# A nanobody against a PepSY domain-containing protein

The target is a PepSY domain-containing protein from Pseudomonadota.

Target sequence: MALAAVWAAASGLAGFLSLQTANAATPATRNCTMDAIKQSICIYEAILADVDKNYPMRGGGGIGRIVQNSTTSYSIYILQEEREDVRKYTVQVDPKGKVTILSVTEETITH

Starting nanobody: QVQLVESGGGLVQAGGSLTLSCVASGRPISTYAMGWFRQAPGKEREFVAAITAGVGVTNYADSVKGRFTISRDDAKNTVYLQMNSLKPEETAVYYCAANERGYITTLERDYDYWGQGTQVTVSS

Here is the predicted structure of the unmutated complex.
Amino acid sequence: MALAAVWAAASGLAGFLSLQTANAATPATRNCTMDAIKQSICIYEAILADVDKNYPMRGGGGIGRIVQNSTTSYSIYILQEEREDVRKYTVQVDPKGKVTILSVTEETITH
Amino acid sequence: QVQLVESGGGLVQAGGSLTLSCVASGRPISTYAMGWFRQAPGKEREFVAAITAGVGVTNYADSVKGRFTISRDDAKNTVYLQMNSLKPEETAVYYCAANERGYITTLERDYDYWGQGTQVTVSS
Repeated sequence: MALAAVWAAASGLAGFLSLQTANAATPATRNCTMDAIKQSICIYEAILADVDKNYPMRGGGGIGRIVQNSTTSYSIYILQEEREDVRKYTVQVDPKGKVTILSVTEETITH
Repeated sequence: QVQLVESGGGLVQAGGSLTLSCVASGRPISTYAMGWFRQAPGKEREFVAAITAGVGVTNYADSVKGRFTISRDDAKNTVYLQMNSLKPEETAVYYCAANERGYITTLERDYDYWGQGTQVTVSS
């Protein structure tokens, strides 16, 4: 079997694969300092777990956009009927790869 | 699991100072972020100040910056709010709150534990 055939299909926006296969991976063993893609995955896992725990249930379209504002700042756009709630995270990644959320703010964008 | 009890409220003249204390029991607060909120009569509860777990990065509502200082003493399981240059509009019940995830936030729903509040009254 040509091992090369598998590699080409996984590129692009695939950095967010864990959301679609969340039940398959064991995130506790991920090396978050290995490369930038791994580090981003670790950050998204921490942020999205916080959204899941702390964001109240509402009607709407779920998470519409995930935006990296900087290496330490991320915005999660949560779709509502006629608005978006934007939950903005400031994070820190230590040299051992531990992700810590330092602050959260939220704003509403009406459409 | 964590109980928070505020104290130090009372009557003070405008321009005066008060220090509020929030003593936690049940568990150490060293890994918790701590915050102060306040609720004036007939108004929604609003954010005042917060401090992260650990070294203590702080955030303040714009209306209190430069006049209020939040601090923590993890050895005493206590958080403080020093309030200087108090104004009559700062009359409210002040609440201590704890976020077990350790980050500061202005959002009430992100805080897991709440005290019963202490009344602060600032007279003209």

All structures and changes in binding described here come from prediction, not from experiment.

## The CDR3 loop

The first step makes two swaps in the nanobody's CDR3, R101Y and D110Y (numbered sequentially along the chain), and predicted binding is reduced. Both replace a charged side chain with an aromatic one. Neither design has a reliable position on the target, so contacts cannot explain the loss. The starting sequence remains the template, the best design so far and the basis for each new step.

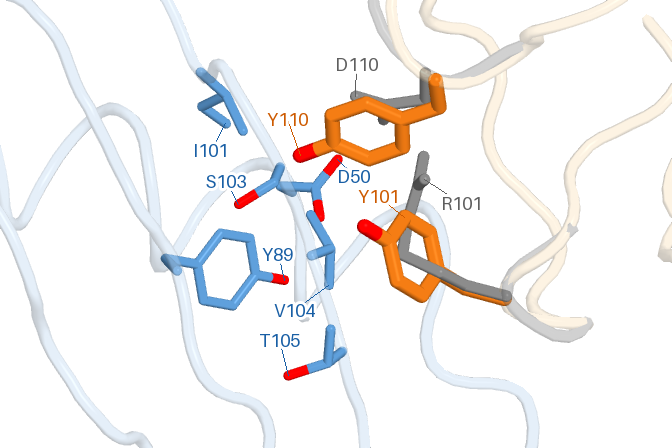
R101Y and D110Y near target D50, Y89, I101 and V104, with old side chains in gray, new ones in orange and target residues in blue. In every panel, a dashed line is a polar contact in that particular model; the description keeps to bonds found in a majority of the models.

Next comes L107R, and computed binding goes down. The swap puts a long, positively charged side chain in place of a hydrophobic one, but the model still cannot place the nanobody with confidence. Leucine stays.

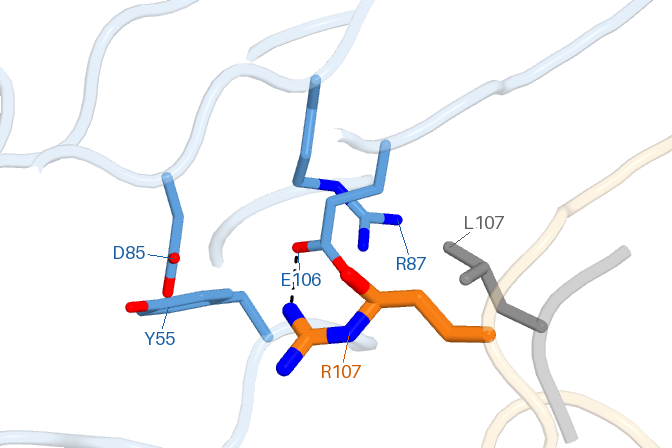
L107R, with target Y55, D85, R87 and E106.

At the neighboring position, T106I gives a predicted loss. Isoleucine keeps threonine's branching while giving up its hydroxyl and adding bulk. The binding geometry remains uncertain, so the cause is unclear.

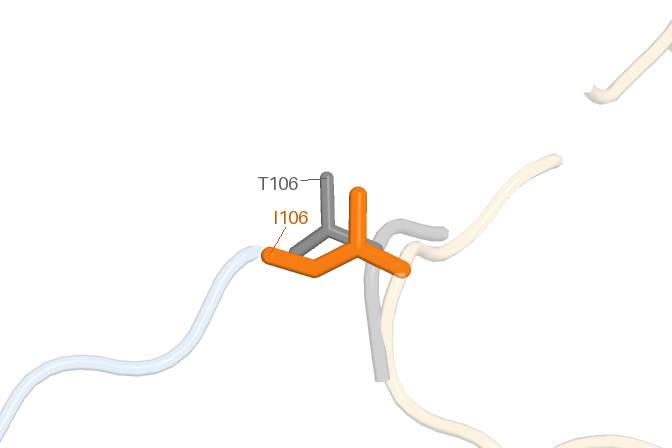
T106I, with no target residue close enough to be drawn.

With Y103F and I104V together, predicted binding is reduced. These are conservative swaps, one removing a hydroxyl and the other shortening an aliphatic side chain. They are not tested separately, and there are no dependable contacts to show which matters.

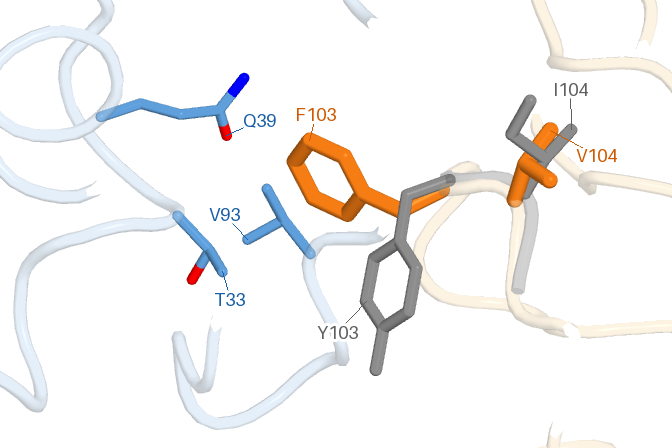
Y103F and I104V, with target T33, Q39 and V93.

R109M lowers computed binding. Methionine retains much of arginine's length without its charge, but any partner gained or lost is hidden by the uncertain placement.

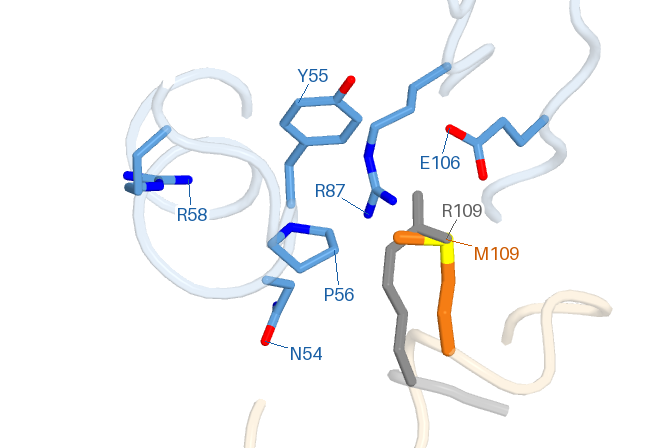
R109M, with target N54, Y55, R87 and E106.

After E100D, predicted binding is essentially unchanged. The side chain keeps its negative charge and becomes one methylene shorter. The complex is still poorly defined, and the template keeps its glutamate.

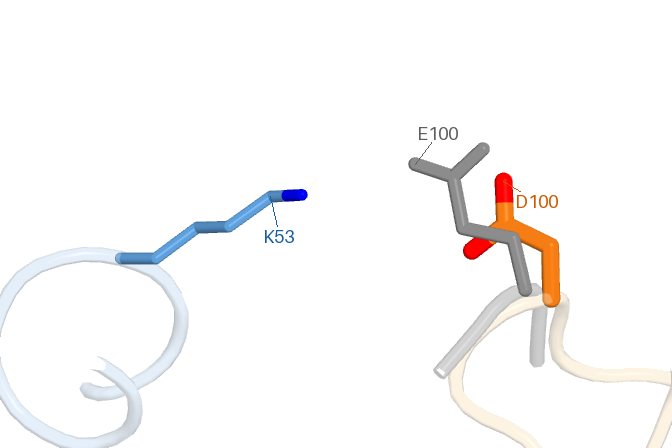
E100D, with target K53.

R109P brings a predicted loss. Proline removes the charge and also restricts the loop's backbone. Since methionine removes that charge too, it may be useful here, though neither model is firm enough to show how.

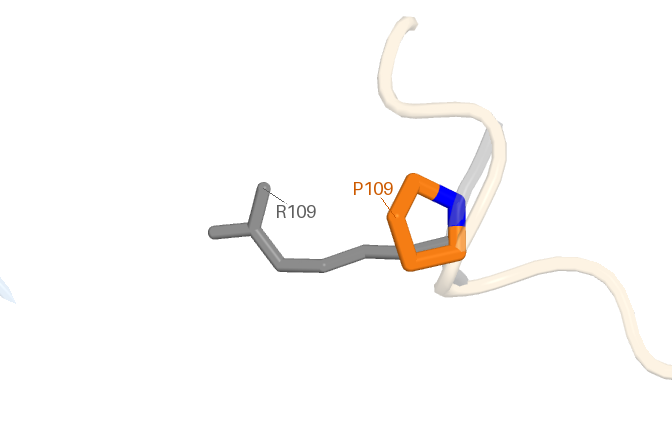
R109P, with no target residue near enough to be drawn.

## The middle of CDR3

The next swap is Y103W, and computed binding goes down. Tryptophan offers a larger aromatic surface and a different hydrogen-bond donor, yet the nanobody still has no settled position.

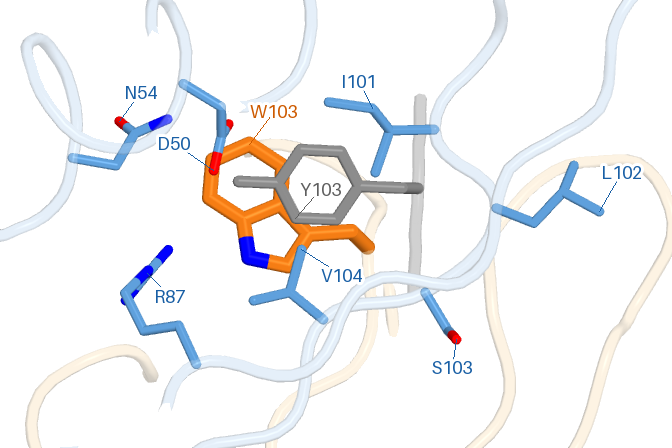
Y103W, with target D50, N54, I101 and V104.

Pairing I104L with T105I reduces predicted binding. The first swap moves a side-chain branch, and the second makes a small polar residue larger and hydrophobic. No trustworthy contacts emerge, and the loss cannot be assigned to either one.

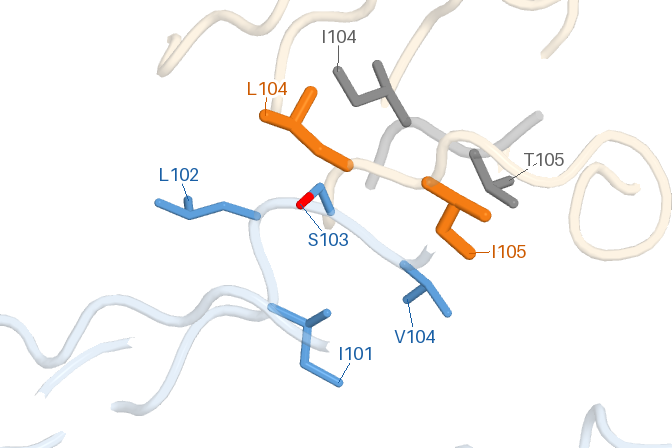
I104L and T105I, with target I101, L102, S103 and V104.

Y103H results in a predicted loss. Histidine is aromatic and can form hydrogen bonds, but its reach is shorter than tyrosine's. The model is too uncertain to say whether that is the reason.

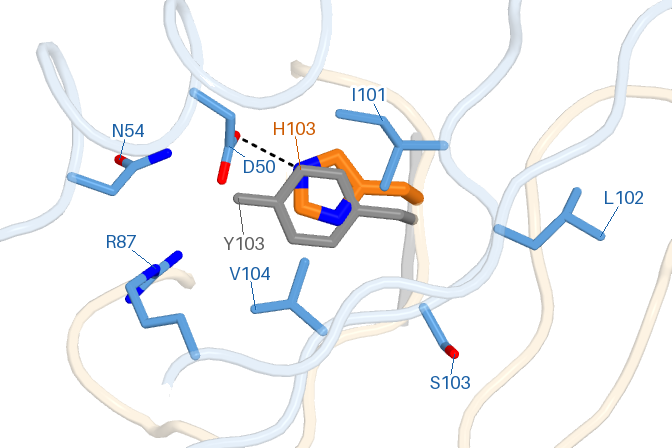
Y103H, with target D50, N54, L102 and V104.

With Y103V, computed binding falls. Valine has neither ring nor hydroxyl, and again no reliable complex forms. Larger and smaller replacements have now both fallen short, which suggests that tyrosine's particular shape and chemistry matter. The template is still the starting sequence.

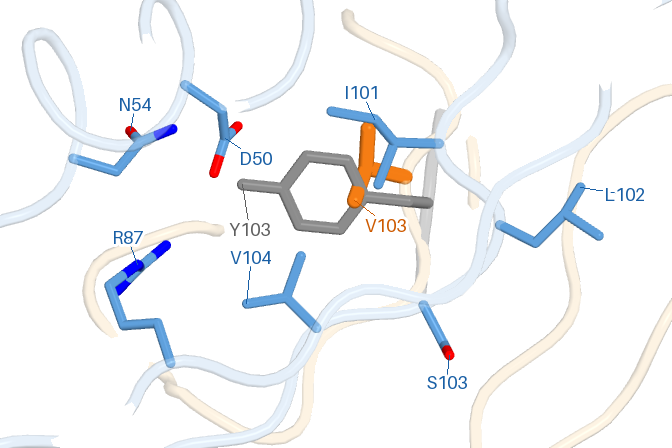
Y103V, with target D50, N54, I101 and L102.

Then comes T105V, and predicted binding is improved. Valine has nearly the shape of threonine, with a methyl group in place of the hydroxyl. For the first time the nanobody takes a credible position on the target, with its V105 just grazing V104 in a target strand.

A nonpolar group suits that neighbor, but so light a contact hardly explains the gain. The swap may instead favor a loop shape that fits the target. Isoleucine at this position was tried only alongside I104L, so it says little about how much bulk is tolerated. T105V joins the template.

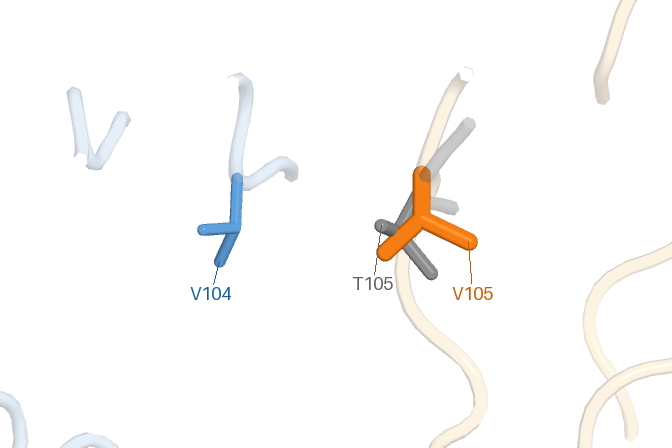
T105V, with target V104.

## CDR3 and the target's helix and strands

Combining R101S and Y103K causes a large predicted loss. In the template, the nanobody's R101 rests against N54 in a target helix, close to the like charge of target R87. The nanobody's Y103 hydrogen-bonds to target D50 and N54, and packs against D50 and the strand residues I101, L102 and V104.

Tyrosine thus links the helix and the strand, meeting both polar and hydrophobic groups. Lysine could in principle pair with target D50, but it has no flat ring to pack with, and the variant loses its defined position. Removing tyrosine is a plausible cause, although R101S may contribute. Neither swap is kept.

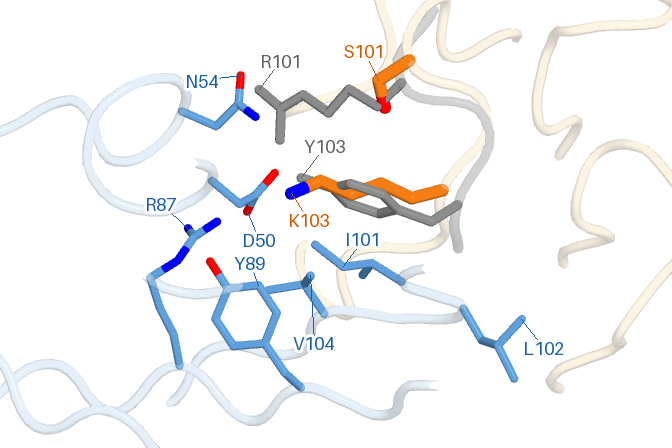
R101S and Y103K, with target D50, N54, R87 and L102.

L107G sends computed binding sharply down. The template's leucine makes only glancing contact with E106 on a target strand, yet with glycine the whole placement becomes unreliable. That contact seems too small to account for the loss. Glycine allows much more backbone freedom, so it may loosen the loop.

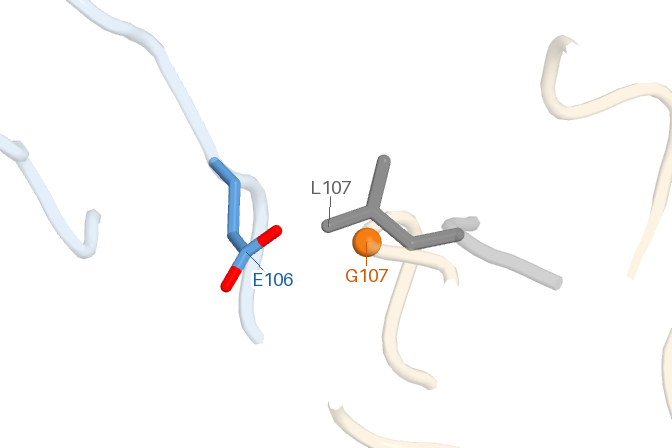
L107G, with target E106.

L107R, now tried on the template carrying V105, gives a predicted gain. Where leucine only brushed target E106, arginine packs against it and forms a salt bridge. There are costs elsewhere: the nanobody's R109 loses its own salt bridge to E106, and its Y103 loses the hydrogen bond to target N54. On balance the exchange is favorable, and R107 enters the template.

The same swap lowered predicted binding in the starting sequence, and the two backgrounds differ only by T105V. Arginine may help only once the loop is arranged to bring it to the glutamate. A swap's value can depend on the residues around it.

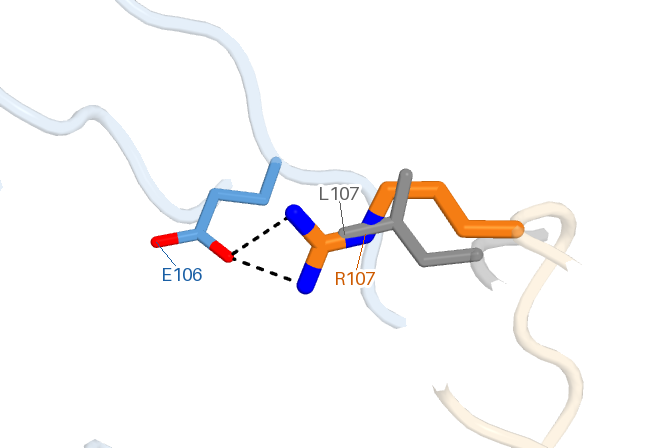
L107R, with target E106.

With R107K, predicted binding is reduced. Lysine keeps the positive charge but holds no consistent contact with the target, so both the packing and the salt bridge to target E106 disappear. Charge alone appears insufficient. Arginine's longer reach and broad guanidinium group probably suit this glutamate better, and it stays.

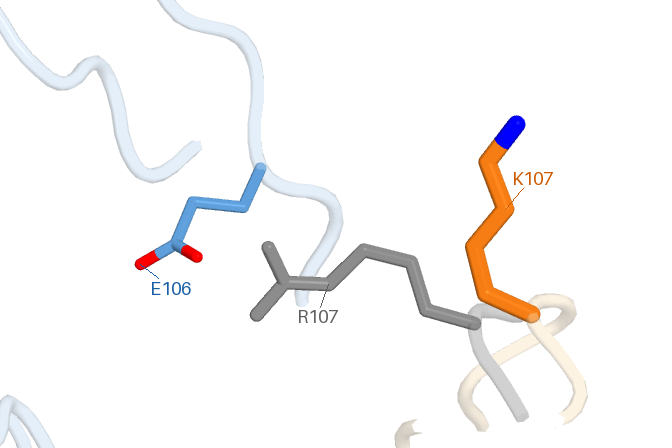
R107K, with target E106.

Y103R produces a large predicted loss. The template's tyrosine still hydrogen-bonds to target D50 and packs against target D50, I101, L102 and V104. With arginine, the model no longer finds a dependable complex.

An acidic neighbor might seem to invite a positive charge, but much of this site is hydrophobic. The likely requirement is a ring of the right size with a well-placed hydroxyl. That would also fit the losses with tryptophan, histidine and valine, and with the pairs containing phenylalanine or lysine.

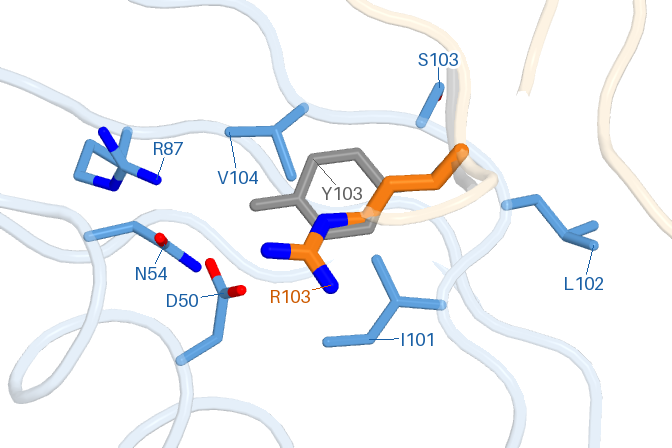
Y103R, with target D50, N54, I101, L102 and V104.

## CDR2 alongside CDR3

T52H in CDR2 is combined with R101N in CDR3, and computed binding goes up. The nanobody's T52 packed against target L102. Histidine keeps that packing and adds a hydrogen bond to the backbone of target I101. The nanobody's N101 forms a hydrogen bond to target N54, which arginine only leaned against, and the positive charge near target R87 is gone. Elsewhere, the nanobody's Y103 regains its hydrogen bond to target N54, while its V57 stops packing on target L102.

Both swaps make chemical sense, but they arrive together, so neither can take the credit. Tyrosine and serine also removed the charge at nanobody position 101, each within a pair that lowered predicted binding, so the value of neutrality itself is unproven. Both swaps are carried forward.

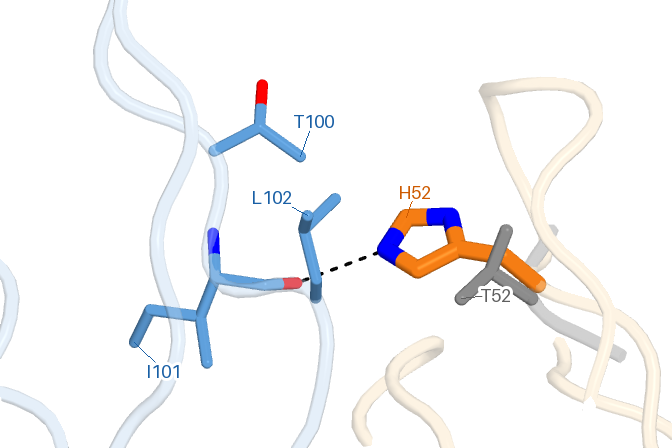
T52H, with target T100, I101 and L102.

## The interface as a whole

The best design carries T52H, R101N, T105V and L107R. Its predicted binding is greatly improved over the start, although the modelled interface is only moderately certain.

Final nanobody: QVQLVESGGGLVQAGGSLTLSCVASGRPISTYAMGWFRQAPGKEREFVAAIHAGVGVTNYADSVKGRFTISRDDAKNTVYLQMNSLKPEETAVYYCAANENGYIVTRERDYDYWGQGTQVTVSS

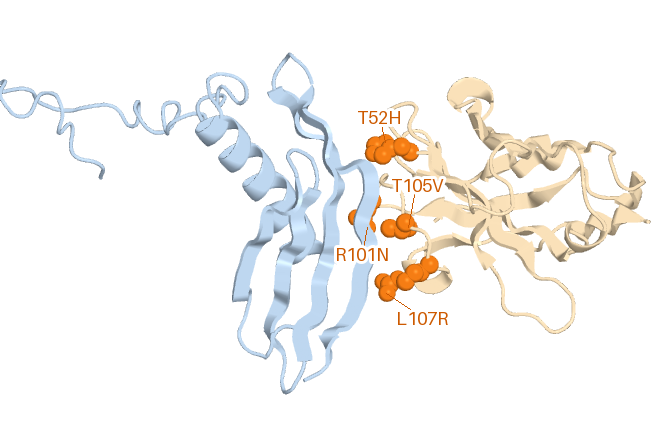
The final complex, with the target in pale blue, the nanobody in pale orange and the side chains that differ from the start as orange spheres.

The predictions favor a binder that spans the target's helix at D50 and N54 and its strand residues from I101 to E106. At the center they favor tyrosine at nanobody position 103, hydrogen-bonding to the helix while packing on the strand. Beside it, the nanobody's I104 makes backbone-to-backbone hydrogen bonds with target L102 and V104, much as adjacent strands do in a sheet, and packs on target S103.

Around that core, the models prefer valine to threonine at nanobody position 105 and, with that valine present, arginine at 107 to pair with target E106. Histidine at nanobody position 52 and asparagine at 101 are favored as a pair, supplying hydrogen bonds to the target's I101 backbone and to its N54.

In the nanobody, the predictions argue most strongly against replacing Y103, especially with a positive charge, and against glycine at 107, where lysine is also a poor substitute for arginine. More tentatively, because those models are uncertain, they favor leaving T106 and R109 as they are.